A surface that mixes charged side chains with hydrophobic ones poses a double problem: a binder must cover the nonpolar patches while giving nearby polar groups something in return for the water they lose. The site considered here, on an 8-oxo-dGTP diphosphatase from Clostridia, is such a surface, and the binder is a nanobody. All structures are models, and every verdict on binding is a prediction drawn from them, with nothing measured.

Target: MHEIEVVGAAIIEDNKVLAAQRSEIMKLPLKWEFAGGKVQKGETHEKALVRELREELGIEVSVGDFIAKGSSVIEDRLINLYVYSAKILKGVPQAREHARIMWIDIEDIMKLDWAEADLPACEQLLKKFV

Starting nanobody: QVQLVESGGGLVQAGGSLRLSCAASGSIFNFYALGWYRQAPGKQRELVATILGSGLILYADSVKGRFTISRDNAKNTVYLQMNSLKPEDTAVYYCRHILPASGIADDYWGQGTQVTVSS

Residues are numbered sequentially along each chain, not by an antibody scheme. Each round makes a mutation in the running best, initially the starting nanobody, and is judged against it.

The first round tests Tyr32Ile in CDR1, where the tyrosine lies against target Met110 and Asp113 and hydrogen-bonds to the aspartate. The predicted effect is strongly negative, and the variant cannot be placed reliably. Isoleucine keeps hydrophobic character but probably cannot replace the ring and its hydroxyl.

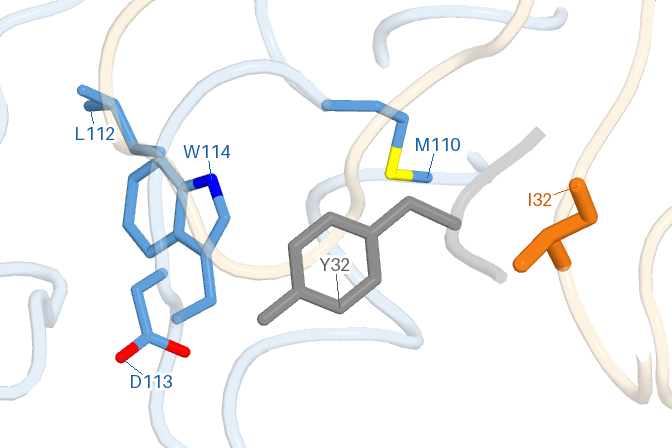
Tyr32Ile overlaid on the earlier pose near target Met110 and Asp113, with the old side chain gray, the new one orange and target residues blue. The close-ups each come from a single predicted structure, whose polar contacts are dashed; only those that persist from model to model count as bonds in the text.

Ile98Tyr changes a CDR3 residue that rests on target Met110 and Lys111. The design ranks far lower, with no dependable binding geometry. A long aromatic side chain may not fit where a compact aliphatic one does.

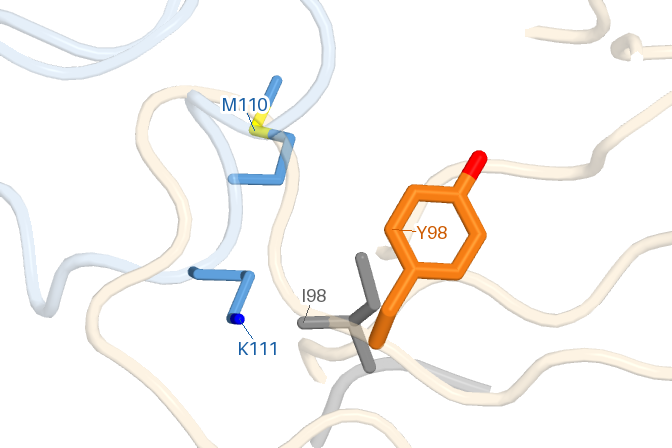
Ile98Tyr overlaid on the earlier pose, with target Met110 and Lys111.

Also in CDR3, Ser102Thr alters a residue that only grazes target Asp113. This variant ranks higher and becomes the running best. Threonine is just as marginal a partner for Asp113, so that contact does not explain the gain; its branched side chain may steady the loop.

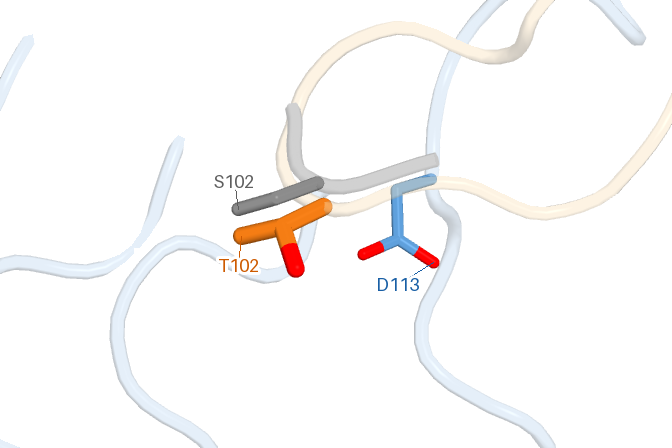
Ser102Thr beside target Asp113.

Next door, Ala101Ile enlarges another residue at the fringe of target Asp113. The modelled interaction gets much weaker. Ile101 remains peripheral, while binder Ile104 gains contact with target Lys111, binder Arg96 moves away from that lysine's like charge, and binder Leu58 loses target Val130. These scattered shifts suggest a disturbed loop but give no clear cause.

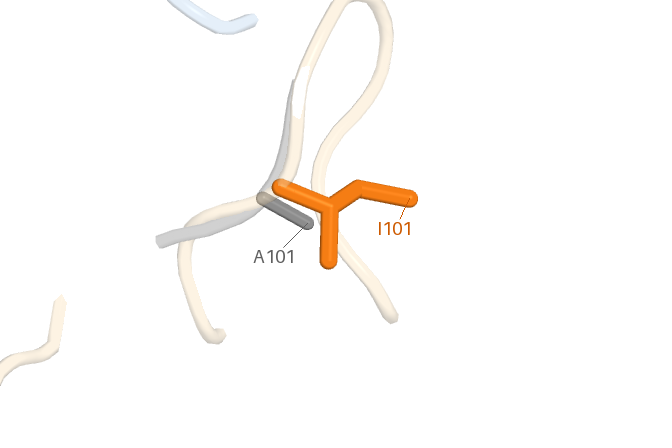
Ala101Ile, with no target residue close enough to draw.

Leu34Met involves a CDR1 residue with no steady target contact. It ranks far worse, and its position on the target is uncertain. Contacts offer no explanation, though this position usually faces the nanobody's core and may support the binding loops.

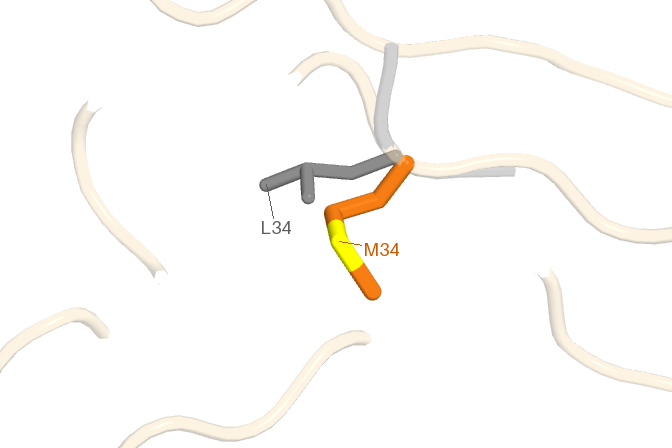
Leu34Met overlaid on the earlier pose, with no target residue close enough to draw.

Thr102Asn returns to the CDR3 position that skims target Asp113. The predicted effect is negative, so threonine stays. Asparagine skims the same residue, and binder Leu58 slips off target Val130. Of the side chains tried here only threonine branches at the beta carbon, which again hints at loop shape.

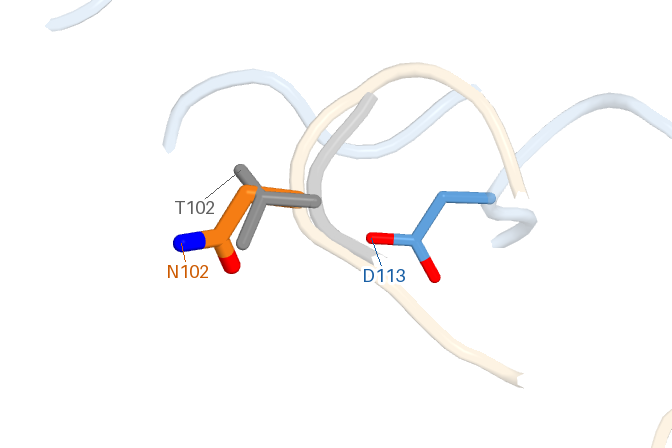
Thr102Asn beside target Asp113.

In CDR3, Asp107 lies against target Lys111 and forms a salt bridge with it; the next round makes Asp107Tyr. The variant ranks much lower and has no trustworthy pose. Losing the negative charge probably matters all the more because binder Arg96, positive like the lysine, is close by.

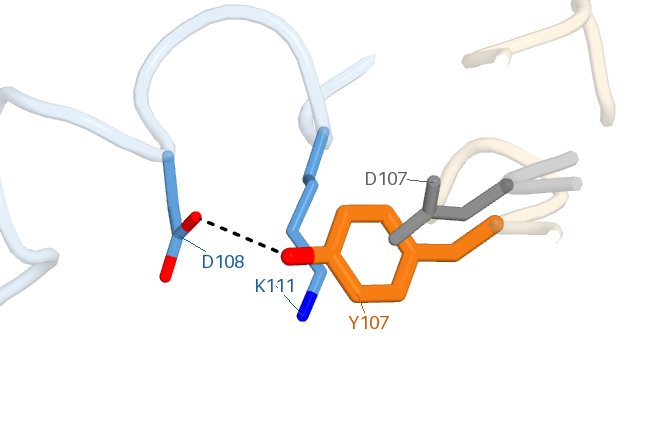
Asp107Tyr with target Asp108 and Lys111.

Ile98Thr revisits the CDR3 isoleucine that spans target Met110 and Lys111. The predicted effect is strongly negative. Threonine still reaches Met110 but not Lys111, and binder Leu58 loses target Val130. Taken with the tyrosine result, this suggests a need for a nonpolar side chain of about isoleucine's size.

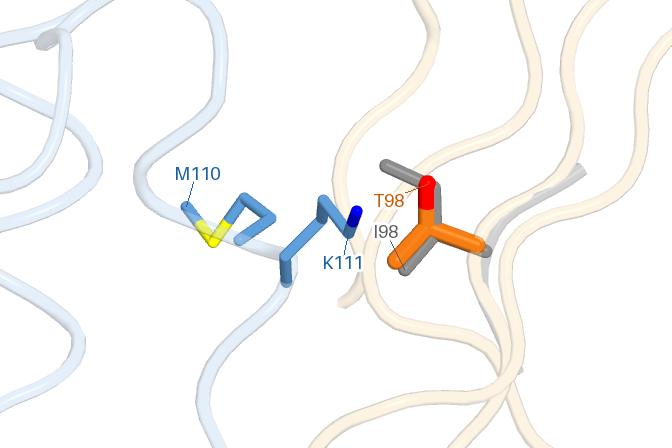
Ile98Thr with target Met110 and Lys111.

With Tyr32Asp, the CDR1 ring that meets target Met110 and hydrogen-bonds to Asp113 gives way to a carboxylate. The design ranks far worse, and no reliable complex emerges. Like isoleucine, aspartate lacks the ring and hydroxyl, and it may also repel Asp113.

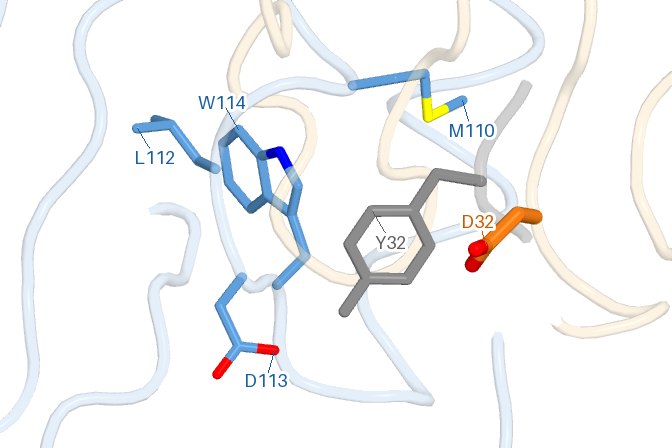
Tyr32Asp overlaid on the earlier pose, with target Met110 and Asp113.

Ala105Tyr falls where CDR3 touches target Lys111 and hydrogen-bonds to it, backbone to backbone. The modelled interaction gets far weaker, leaving the pose in doubt. Main chains must approach closely to pair, which likely leaves no room for a ring.

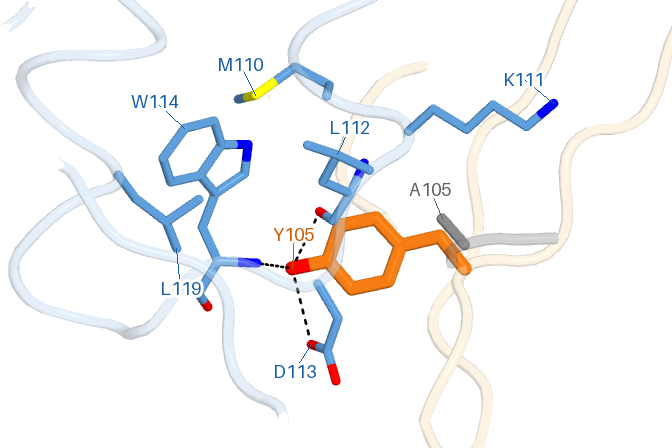
Ala105Tyr amid target Met110, Lys111, Leu112 and Asp113.

In CDR2, Leu58Asn replaces a side chain nestled against target Leu126, Lys127 and Val130. It ranks much worse, without a settled placement. Asparagine is similar in size, but its amide is presumably a poor match for these nonpolar residues and the lysine's hydrocarbon stem.

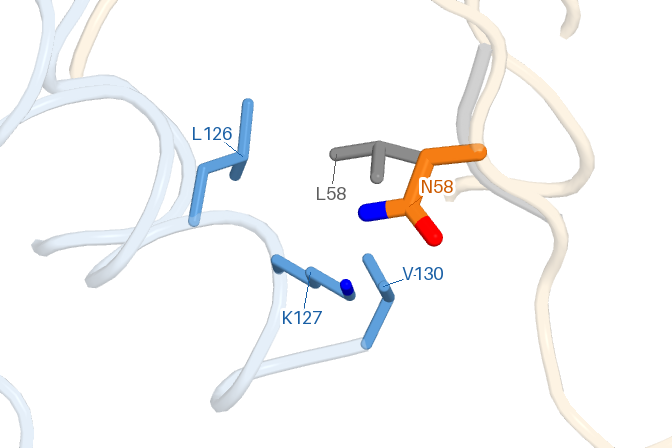
Leu58Asn overlaid on the earlier pose, with target Leu126, Lys127 and Val130.

Ala105Val is a smaller enlargement of the CDR3 alanine paired with target Lys111. The variant ranks lower. Valine touches target Lys111, Leu112 and Asp113, but the backbone bond to Lys111 disappears. Binder Gly103 also loses its hydrogen bonds to target Trp32 and the Asp113 backbone, and binder Tyr32 no longer lies against Asp113. Even modest bulk seems to pry the main chains apart, at a cost that added contact does not repay.

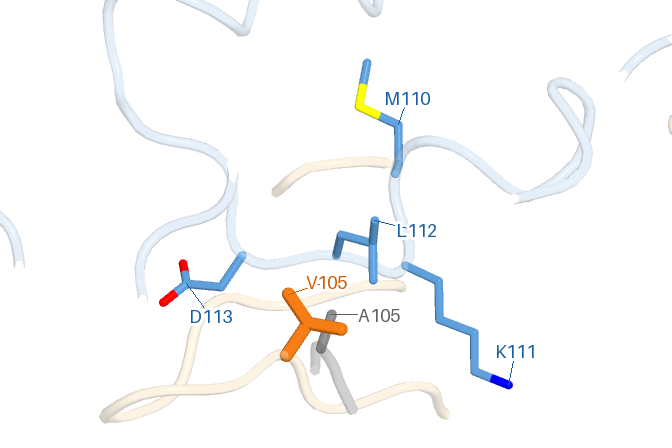
Ala105Val with target Met110, Lys111, Leu112 and Asp113.

Ile104Leu swaps isomers at a CDR3 position lightly brushing target Arg100, Lys111, Leu112 and Asp113. The modelled interaction gets weaker. Leucine settles against Leu112 and binder Ala33 meets target Met110, but binder Gly103 loses a hydrogen bond to Asp113 and binder Leu58 leaves target Val130. Moving the branch point may unsettle the neighbouring backbone.

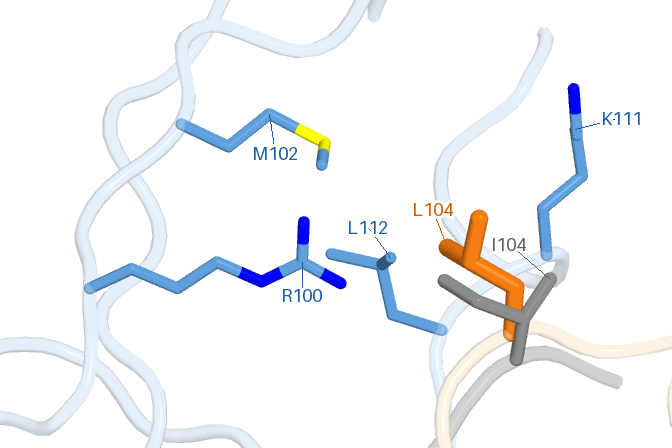
Ile104Leu with target Arg100, Lys111 and Leu112.

Tyr59Leu changes a CDR2 residue in only glancing contact with target Val130. The predicted effect is positive, and the variant becomes the running best, retaining Thr102. Leucine stays at the margin, while binder Thr102 gains contact with target Leu30, binder Tyr32 loses target Met110, and binder Leu58 loses Val130. A small repositioning of the nanobody may be responsible. The Val130 contact also vanishes in several lower-ranked variants, so its loss is a poor guide to outcome.

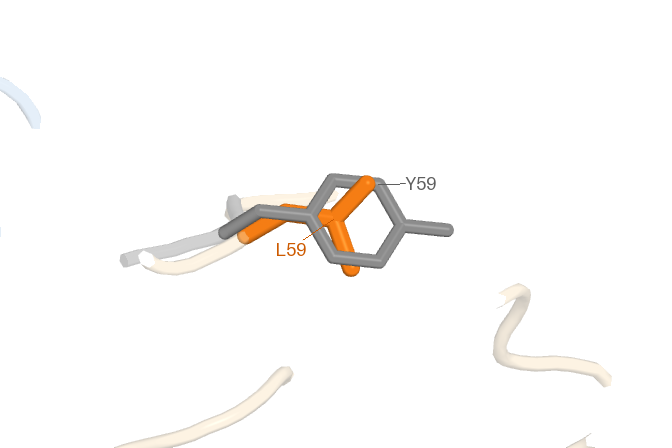
Tyr59Leu, with no target residue close enough to draw.

The CDR2 residue changed by Leu52Gln sits against target Met110, Glu123 and Leu126. The design ranks far lower, and the model cannot position it with confidence. A polar amide probably pays a desolvation cost between methionine and leucine.

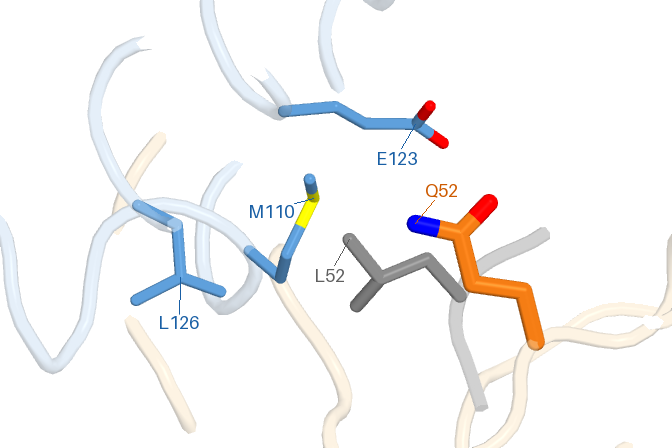
Leu52Gln overlaid on the earlier pose, with target Met110, Glu123 and Leu126.

Leu58Arg puts a charge at the CDR2 position that now contacts target Leu126 and Lys127. The modelled interaction gets much weaker, with no dependable pose. As with asparagine, a polar group likely suits this patch poorly, and arginine may additionally repel Lys127.

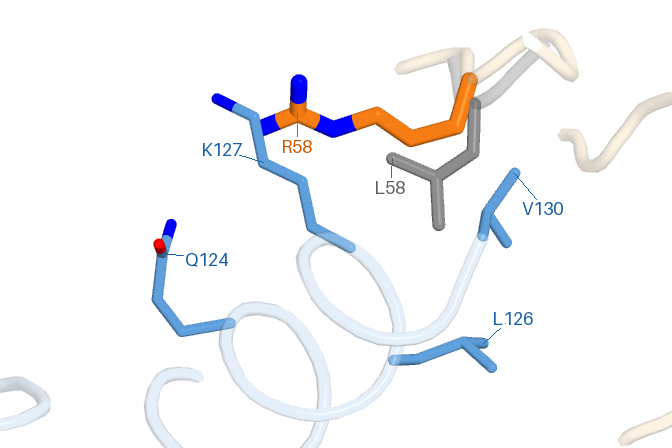
Leu58Arg overlaid on the earlier pose, with target Leu126, Lys127 and Val130.

Leu56Lys, also in CDR2, replaces a residue at the edge of target Glu123. It ranks far worse, and its placement is unresolved. The leucine's slight contact does not explain so large a drop; nearby target Lys127 may offset any attraction to the glutamate, or the loop itself may need the leucine.

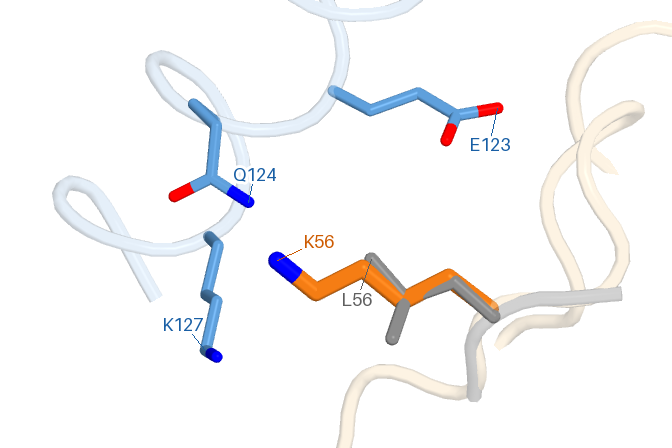
Leu56Lys overlaid on the earlier pose, with target Glu123, Gln124 and Lys127.

The best design overall carries Ser102Thr and Tyr59Leu. It ranks far better than the starting nanobody, and its interface is predicted with confidence.

Final nanobody: QVQLVESGGGLVQAGGSLRLSCAASGSIFNFYALGWYRQAPGKQRELVATILGSGLILLADSVKGRFTISRDNAKNTVYLQMNSLKPEDTAVYYCRHILPATGIADDYWGQGTQVTVSS

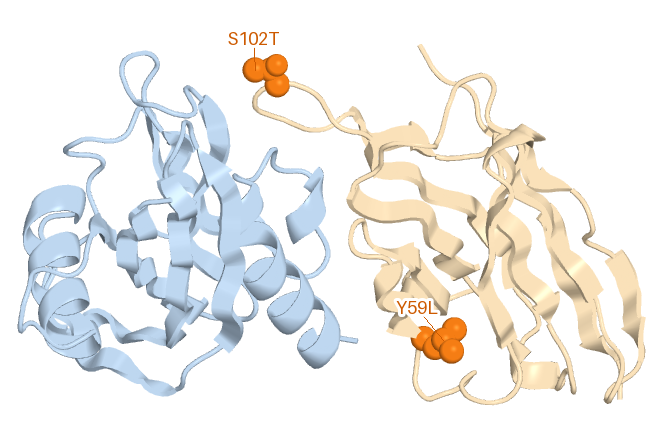
The final complex, with the target pale blue, the nanobody pale orange, and the Ser102Thr and Tyr59Leu side chains as orange spheres.

The predictions favor a binder that covers the target's Met110, Leu126 and lysine stems with medium-sized aliphatic side chains: leucines at binder positions 52 and 58 and isoleucine at 98. Around these, they favor binder Tyr32 hydrogen-bonding to target Asp113, binder Asp107 pairing with target Lys111, and a small Ala105 that lets CDR3, including Gly103, bond to the target's backbone. Binder Arg96 also forms a salt bridge with target Asp108, and binder Ser54 a hydrogen bond with target Glu123, though neither is tested by mutation.

The predicted gains lie at the rim, with threonine at binder position 102 and leucine at 59. Light or absent contact is no promise of tolerance, however, since binder Leu34, Leu56, Ala101 and Ile104 all rank above the replacements tried. The changes to avoid are polar or charged groups on the hydrophobic patches, loss of the tyrosine or aspartate that partners a target charge, and extra bulk where CDR3 runs close along the target.